# Fitting a helical minibinder to an FAD-binding oxidoreductase

An exposed valine, next to an arginine on a surface helix, marked the site where both helices of a 64-residue minibinder met their target, an FAD-binding oxidoreductase from Gammaproteobacteria. Loops bearing aromatic and other nonpolar side chains flanked this target helix. All structures and changes in binding described here were predicted by computation, and none was measured.

Target sequence: MRLLFLFFLLLSAPLSAQTLEAFSSDGCSAFPDGTLAQQELWLSCCTDHDYAYWKGGTFQERVEADEALRQCVASLGEPEIAVLMLAGVRVGGTPFLPTEFRWGYGWPFPRGYRALSEEESLQVEALAPK

Starting binder sequence: QDDDDDFAEEFKKDAKEFLKLAKKYIKKLEKKLKDSGGDDDEDTVMIKSLRKMYKAVKKILNSL

Here is the predicted structure of the unmutated complex.
């Protein structure tokens, strides 16, 4: 009796189930990963940004991820490059174009902005970089 | 309704800002490269990357 009731509860919550791809990052994409003297100077900033983009989320979460990129690059002594990179990801990271660097790129296109479901959050945890 | 209209308006705003900043920074690097005798490979790589991104963004903007 209780098992059948739990089974019906699971059937009555039909959230869109998408399958997350394993995390991958190409660094700063078309933008250089650093200077000639330090060729990976801001690579870790881009990798952290790619992690946020891979999992996606709400519009506000994208705003926060993009600002975190600016702050990360600026903290390395490149505030002018940081502002340029912010402008780049603001325009290039739209979830509404089927690019490999779109907000939510770990999920199938289209996705847009949406909070991760509980099931989707479990997939992120399972497939996150180690 | 109008997810397409919201996308186009937001993209136009962000694209115009990026194109302005990229153009300004390209001009800064071109002047720096000229003043240094044109042998700074870092500035050359950055200019090439920014021109490529500028062209791509402008192409999308012009299609809207």
């Amino acid at each position: 009796m209780r098992l059948l009731f739990l089974f019906f509860l699971l059937l009555s919550a039909p959230l869109s189930a998408q399958t997350l791809e394993a995390f991958s990052s190409d660094g700063c994409s078309a933008f250089p990963d650093g200077t000639l003297a330090q060729q990976e100077l801001w690579l870790s900033c881009c990798t952290d940004h790619d992690y946020a983009y891979w999992k996606g989320g709400t519009f506000q979460e994208r705003v926060e991820a993009d600002e975190a990129l600016r702050q990360c690059v600026a903290s390395l002594g490149e505030p002018e490059i940081a502002v340029l990179m912010l402008a780049g990801v603001r325009v290039g990271g739209t979830p509404f174009l089927p690019t490999e660097f779109r907000w939510g790129y770990g999920w199938p296109f289209p996705r847009g902005y949406r909070a991760l479901s509980e099931e989707e959050s479990l997939q992120v945890e399972a497939l996150a970089p180690k | 309704q109008d997810d397409d209209d919201d996308f186009a308006e937001e993209f136009k705003k962000d694209a115009k800002e990026f194109l302005k900043l990229a153009k300004k920074y390209i001009k800064k690097l071109e002047k720096k490269l000229k003043d240094s005798g044109g042998d700074d490979d870092e500035d050359t790589v950055m200019i090439k990357s920014l021109r490529k991104m500028y062209k791509a963004v402008k192409k999308i903007l012009n299609s809207l």

That valine was the target's Val91. Binder helix 1 ran past it, from target Phe96 to Glu80, while helix 2 reached the target loop spanning Ala30 to Leu36. Each trial mutated the current lead, meaning the best design so far, and was compared with it. All mutations were in the binder.

## The Pro32 loop and the face of helix 1

Trial 1 made p.Val45Arg in helix 2, where the valine had only grazed target Pro32. The mutation was predicted to be beneficial and was carried forward. Arg45 lay against target Pro32 and Leu36 and formed a hydrogen bond with the backbone of Gly34. Its length probably allowed it to cover nonpolar parts of the loop while offering a polar tip to the main chain.

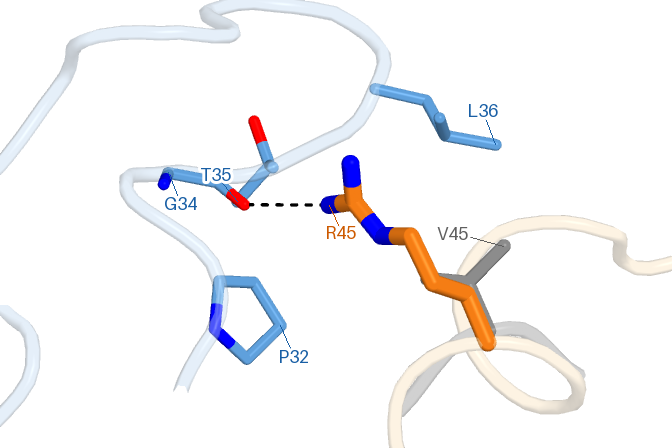
The p.Val45Arg site, with the old side chain in gray, the new one in orange and target Pro32, Gly34, Thr35 and Leu36 in blue. These views use one predicted model apiece and draw its polar contacts as dashes; the text follows the consensus of the predictions, so the two can differ.

Trial 2 combined p.Phe7Leu, p.Asp14Glu, p.Tyr25Leu and p.Asp41Glu. In helix 1, Phe7 had touched target Thr94 and Phe96, Asp14 target Arg90 and Val91, and Tyr25 target Glu80 and Leu84. Asp41, in helix 2, had brushed target Leu36. The variant ranked far worse and was dropped. Leu7 kept only target Phe96 and Leu25 scarcely reached its partners, while both glutamates retained the aspartates' contacts. Thinner packing or the extra length at position 14 may have contributed.

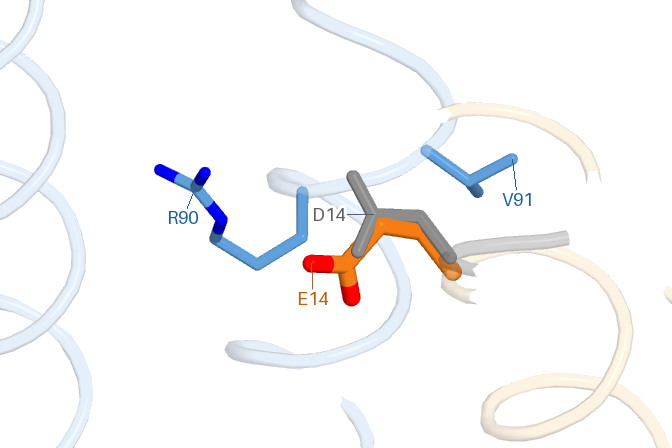
The p.Asp14Glu mutation beside target Arg90 and Val91.

Trial 3 introduced p.Phe7Lys, p.Leu21Val and p.Asp35Ala along helix 1. Phe7 had rested on target Thr94 and Phe96, Leu21 had skimmed target Val83, Leu84 and Ala87, and Asp35 had no lasting contact. This better predicted binder became the current lead. Val21 settled against those same residues, Lys7 kept target Phe96, and binder Glu10 gained target Tyr113. A compact valine may have fitted the target helix more closely, though its effect was not isolated.

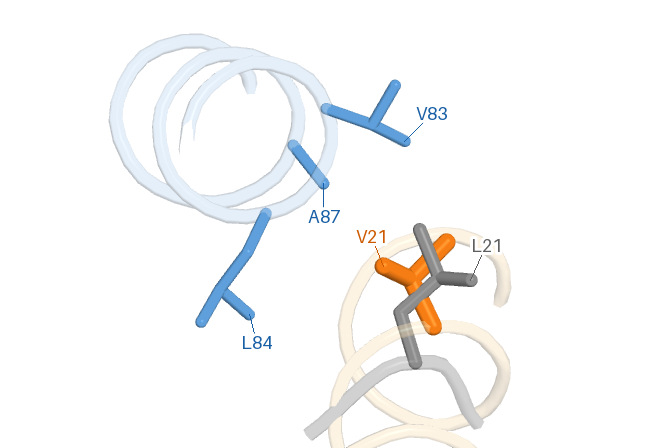
The p.Leu21Val mutation with target Val83, Leu84 and Ala87.

Trial 4 tested p.Phe11Val, p.Tyr25Leu and p.Arg45Tyr. Phe11 had contacted target Val91, Tyr25 target Glu80 and Leu84, and Arg45 target Pro32, Gly34 and Leu36. The set was predicted to be neutral and was not kept. Val11 met target Thr94 instead, Leu25 retained target Glu80, and Tyr45 covered target Pro32, Thr35 and Leu36 without the hydrogen bond. A new bond from binder Glu42 to the backbone of target Ala37 may have helped offset the losses.

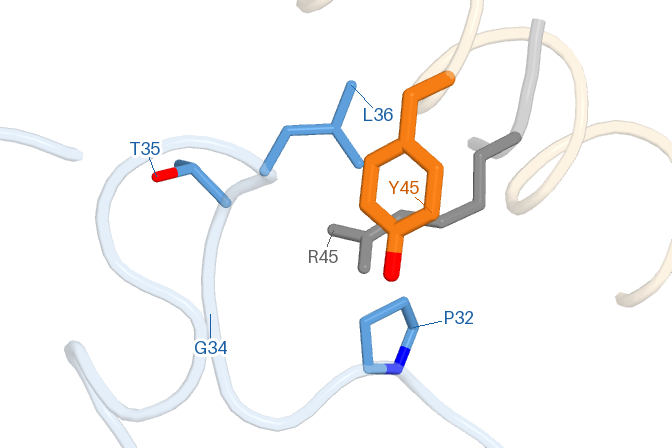
The p.Arg45Tyr mutation with target Pro32, Gly34, Thr35 and Leu36.

## Around target Tyr113 and Arg90

Trial 5 paired p.Asp2Met, in the N-terminal loop, with p.Lys23Gln in helix 1. Neither original residue had touched the target consistently. The pair was predicted to strengthen binding, and both mutations were retained. Met2 reached target Phe96 and Tyr113, whereas Gln23 stayed out of contact. Flexible, nonpolar methionine suits aromatic surfaces, which offered a plausible explanation, although neither mutation was tried alone.

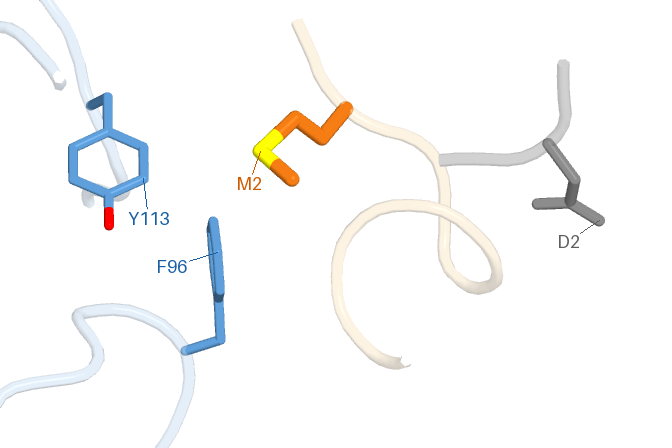
The p.Asp2Met mutation near target Phe96 and Tyr113, with the old binder laid onto the new pose.

Trial 6 brought together p.Glu10Ser, p.Asp14Tyr and p.Arg45Phe. Glu10, in helix 1, had lain against target Phe59 and Tyr113, hydrogen-bonding to the latter and forming a salt bridge with target Arg62. Asp14 had touched target Arg90 and Val91, and Arg45 target Leu36. The result was a far poorer predicted binder. Ser10 made no stable contact, while Tyr14 kept its neighbours and Phe45 spread over target Pro32, Thr35 and Leu36. The added aromatic packing apparently could not replace the glutamate's polar network.

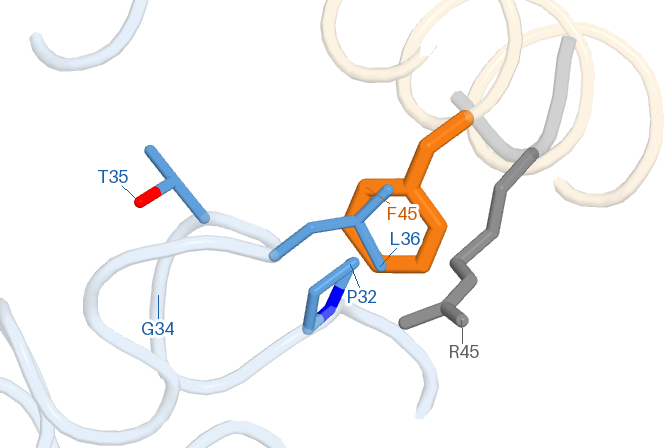
The p.Arg45Phe mutation with target Pro32, Gly34, Thr35 and Leu36.

Trial 7 made p.Phe11Lys, p.Asp14Ser and p.Arg45Lys. Phe11 and Asp14 had shared target Val91, Asp14 had also met target Arg90, and Arg45 had leaned on target Leu36. This design ranked far worse. It could not be placed reliably on the target, so no contacts explained the result. One possibility was that adding a positive charge and removing a negative one near target Arg90 was unfavorable.

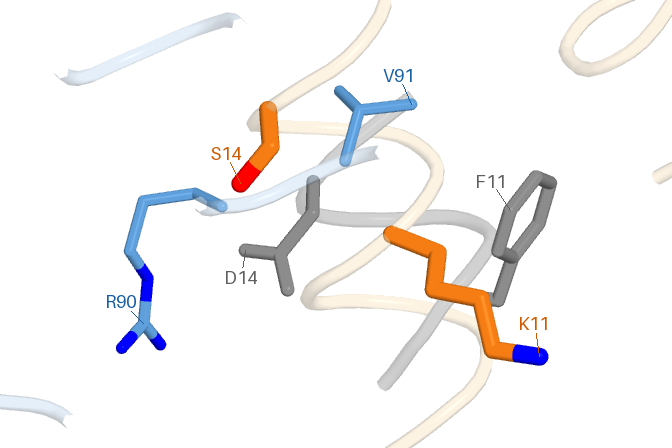
The p.Asp14Ser and p.Phe11Lys sites with target Arg90 and Val91.

## The target helix from Glu80 to Val91

Trial 8 combined p.Phe18Leu in helix 1 with p.Glu42Leu and p.Leu50Val in helix 2. Phe18 had covered target Ala87, Gly88 and Val91, Glu42 target Thr35 and Leu36, and Leu50 target Leu84. The mutations were predicted to be strongly deleterious. Leu18 kept the same partners, but Leu42 and Val50 hardly reached theirs. Alanine and glycine leave a shallow surface that a broad ring can cover well, so looser packing at any of these positions could have mattered.

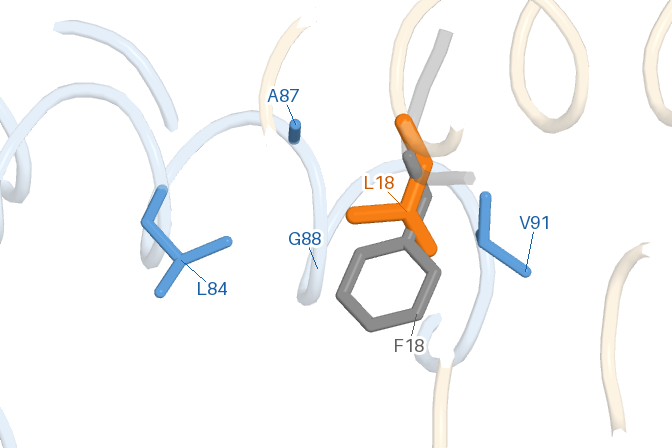
The p.Phe18Leu mutation with target Leu84, Ala87, Gly88 and Val91.

Trial 9 tested p.Lys7Ile and p.Asp14Glu, where Lys7 had touched target Phe96 and Asp14 target Arg90 and Val91. The pair was predicted to weaken binding. Both residues kept their partners, and Glu14 even formed a salt bridge with target Arg90, but binder Glu10 lost its packing against target Tyr113. The new salt bridge may have come at the expense of the neighbouring fit.

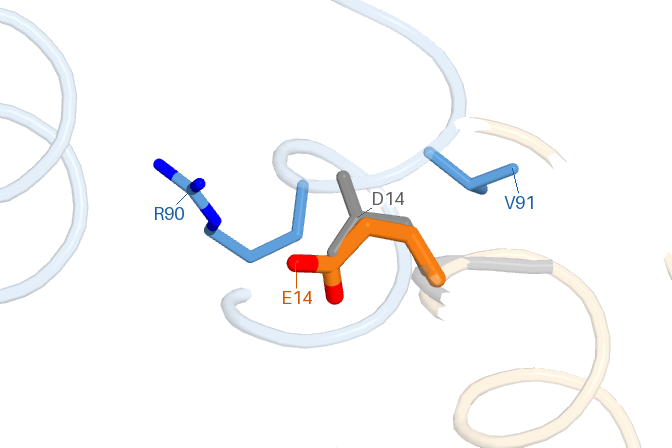
The p.Asp14Glu mutation with target Arg90 and Val91.

Trial 10 introduced p.Tyr25Ala, p.Lys28Tyr and p.Glu42Thr. Tyr25 had rested on target Glu80 and Leu84, Lys28 had formed a salt bridge with that glutamate, and Glu42 had met target Thr35 and Leu36. The variant ranked worse. Ala25 kept only target Leu84, and Tyr28 touched target Glu80 without pairing charges. Thr42 contacted target Pro32 and Thr35, while binder Arg45 left target Leu36. The lost salt bridge and rearranged loop contacts were both plausible costs.

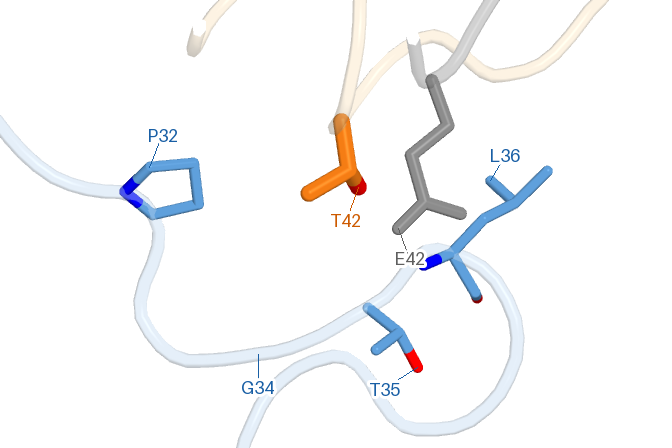
The p.Glu42Thr mutation with target Pro32, Gly34, Thr35 and Leu36.

Trial 11 made only p.Glu17Asp, at a helix 1 position with no persistent target contact. It was predicted to be neutral, and the current lead stood. Asp17 also stayed clear of the target, and although binder Glu10 lost its contact with target Phe59, shortening a peripheral acid seemed to matter little.

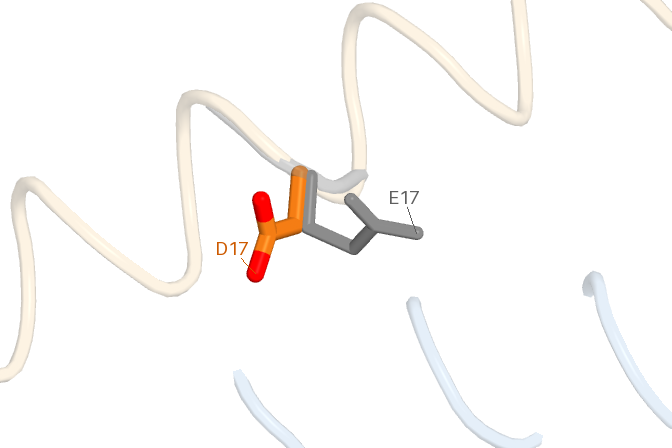
The p.Glu17Asp site, with no target residue close enough to be drawn.

Trial 12 combined p.Phe18Met, p.Asp41Glu and p.Met53Phe. Phe18 had lain over target Ala87, Gly88 and Val91, Asp41 had grazed target Leu36, and Met53, in helix 2, had touched target Phe31. Predicted binding weakened greatly. No trustworthy pose emerged, leaving the cause uncertain. Exchanging a ring and a flexible chain between the helices may have spoiled the shape of their shared nonpolar face.

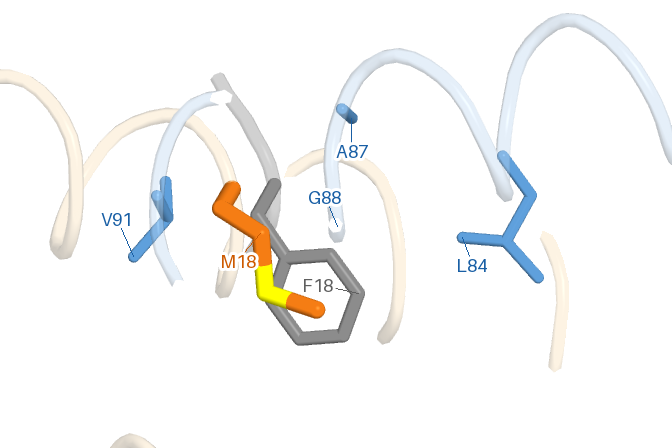
The p.Phe18Met site with target Leu84, Ala87, Gly88 and Val91.

Trial 13 tested p.Glu10Lys, p.Phe18Asp and p.Glu42Asp. Glu10 had engaged target Phe59, Arg62 and Tyr113, Phe18 the patch around target Gly88, and Glu42 target Thr35 and Leu36. This was a poorer predicted binder. Its pose shifted, with Asp18 meeting target Val83, Leu86 and Ala87 and forming a salt bridge with Arg90. Lys10 kept only target Phe59, Asp42 kept only target Leu36, and binder Met2 left target Phe96 and Tyr113. The altered charges probably disfavored the original placement.

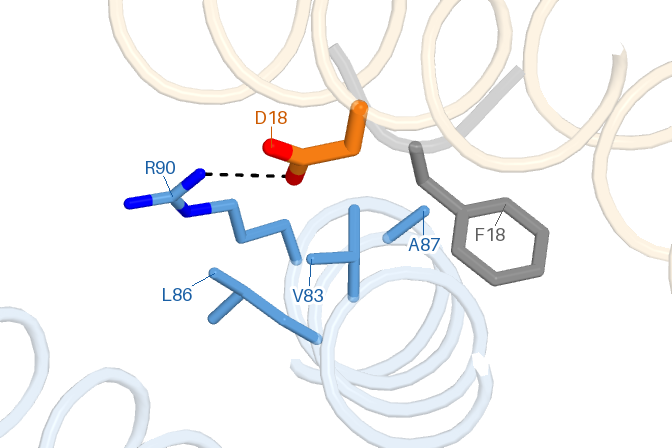
The p.Phe18Asp mutation with target Val83, Leu86, Ala87 and Arg90, with the old binder laid onto the new pose.

## The surface from target Pro32 to the Leu84 helix

Trial 14 made p.Asp3Ser, p.Glu17Asp, p.Asp39Lys and p.Ser49Ile. Glu17 and the loop residues Asp3 and Asp39 had lacked stable contacts, while Ser49, in helix 2, had brushed target Ala30 and Pro32. The design ranked better, and all four mutations entered the current lead. Ile49 sat against target Pro32, Asp17 just reached target Ala87, and binder Tyr25 gained target Ile81. Ser3 and Lys39 remained out of contact. Isoleucine plausibly suited the nonpolar proline ring, though the binder's reduced negative charge could also have helped.

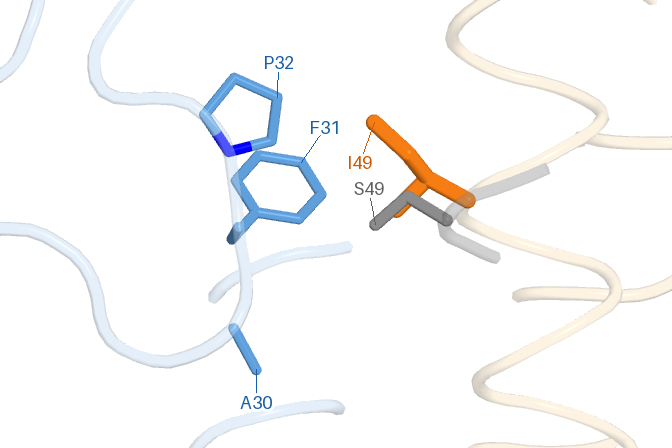
The p.Ser49Ile mutation with target Ala30, Phe31 and Pro32.

Trial 15 introduced p.Glu10Val, p.Phe11Ile, p.Phe18Val and p.Tyr25Met. Glu10 had held target Phe59, Arg62 and Tyr113, both phenylalanines had met target Val91, and Phe18 had also covered target Ala87 and Gly88. Tyr25 had spanned target Glu80, Ile81 and Leu84. The combination was predicted to be highly deleterious. Met25 preserved its contacts, but Val10 disengaged, Val18 lost target Gly88, and binder Ile11 and Val57 both came away from target Val91. Losing polar anchoring and central packing together was the likely cause.

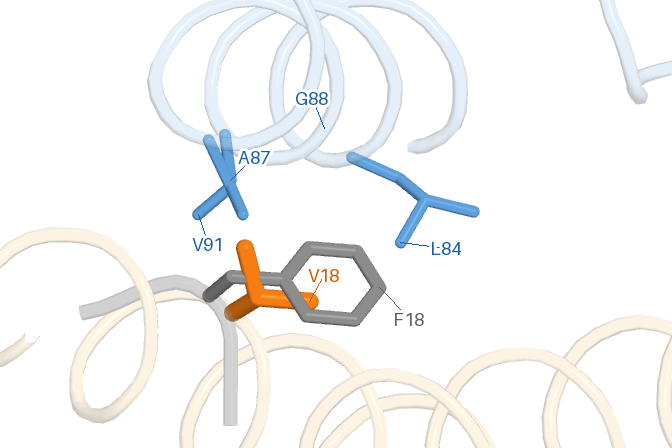
The p.Phe18Val mutation with target Leu84, Ala87, Gly88 and Val91.

Trial 16 paired p.Tyr25Leu with p.Met53Leu. Tyr25 had touched target Glu80, Ile81 and Leu84, and Met53 target Phe31. The variant ranked about the same and was not adopted. Leu25 retained only target Leu84, and Leu53 stayed on target Phe31. Fresh packing, including binder Met46 on target Ile81 and binder Ile49 on target Phe31, may have compensated for the missing ring.

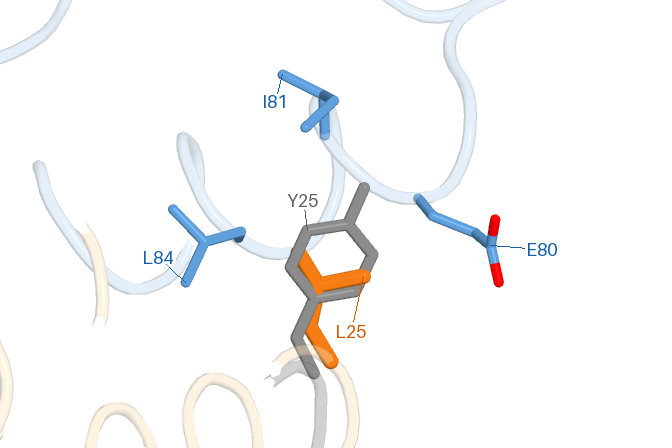
The p.Tyr25Leu mutation with target Glu80, Ile81 and Leu84.

Trial 17 tested p.Val21Ile and p.Tyr25Ala. Val21 had contacted target Val83, Leu84 and Ala87, and Tyr25 target Glu80, Ile81 and Leu84. Predicted binding was essentially unchanged, so the current lead remained. Ile21 kept target Leu84 and Ala87, Ala25 touched only target Leu84, and binder Lys28 lost its packing against target Glu80. The tyrosine ring appeared dispensable, at least beside a larger residue at position 21.

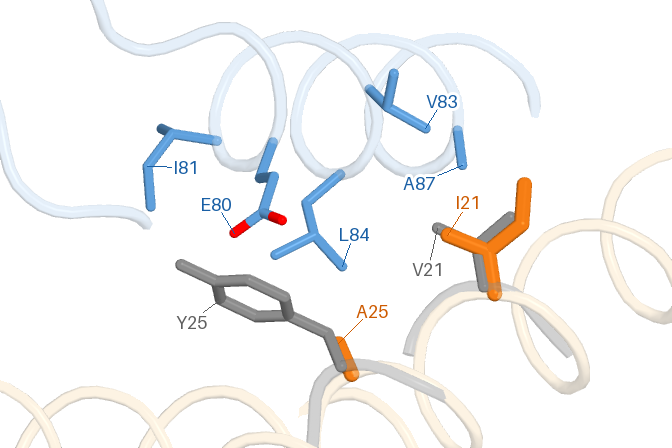
The p.Val21Ile and p.Tyr25Ala mutations with target Glu80, Ile81, Val83, Leu84 and Ala87.

## The whole interface

The best design came from trial 14 and carried p.Asp2Met, p.Asp3Ser, p.Phe7Lys, p.Glu17Asp, p.Leu21Val, p.Lys23Gln, p.Asp35Ala, p.Asp39Lys, p.Val45Arg and p.Ser49Ile. It ranked far better than the starting binder, and its interface was predicted with confidence.

Final binder sequence: QMSDDDKAEEFKKDAKDFLKVAQKYIKKLEKKLKASGGKDDEDTRMIKILRKMYKAVKKILNSL

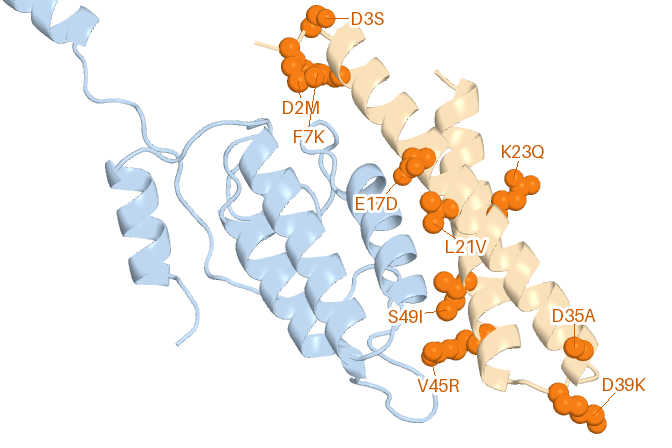
The final complex, with the target in pale blue, the binder in pale orange and side chains that differ from the start as orange spheres.

The predictions favored a nonpolar centre against the target helix, with binder Phe18 over target Ala87, Gly88 and Val91, supported by binder Phe11, Val21, Leu50 and Val57. Around it they favored acidic residues: Glu10 facing target Arg62 and Tyr113, the short Asp14 beside target Arg90, and Glu42 at target Thr35 and Leu36. Every variant that replaced binder Glu10, Asp14, Phe18 or Glu42 ranked lower, although always in company with other mutations.

At the edges, the predictions favored reach toward the target's loops. The clearest case was the long, hydrogen-bonding Arg45 of the binder. Nonpolar Met2 against target Phe96 and Tyr113, and Ile49 against target Pro32, each belonged to a beneficial combination. Binder positions 7 and 25 could do without their aromatic rings in some settings. The changes to avoid, on these predictions, were combinations that shrank or charged the nonpolar centre or disturbed the acids around it, even when a new salt bridge appeared in return.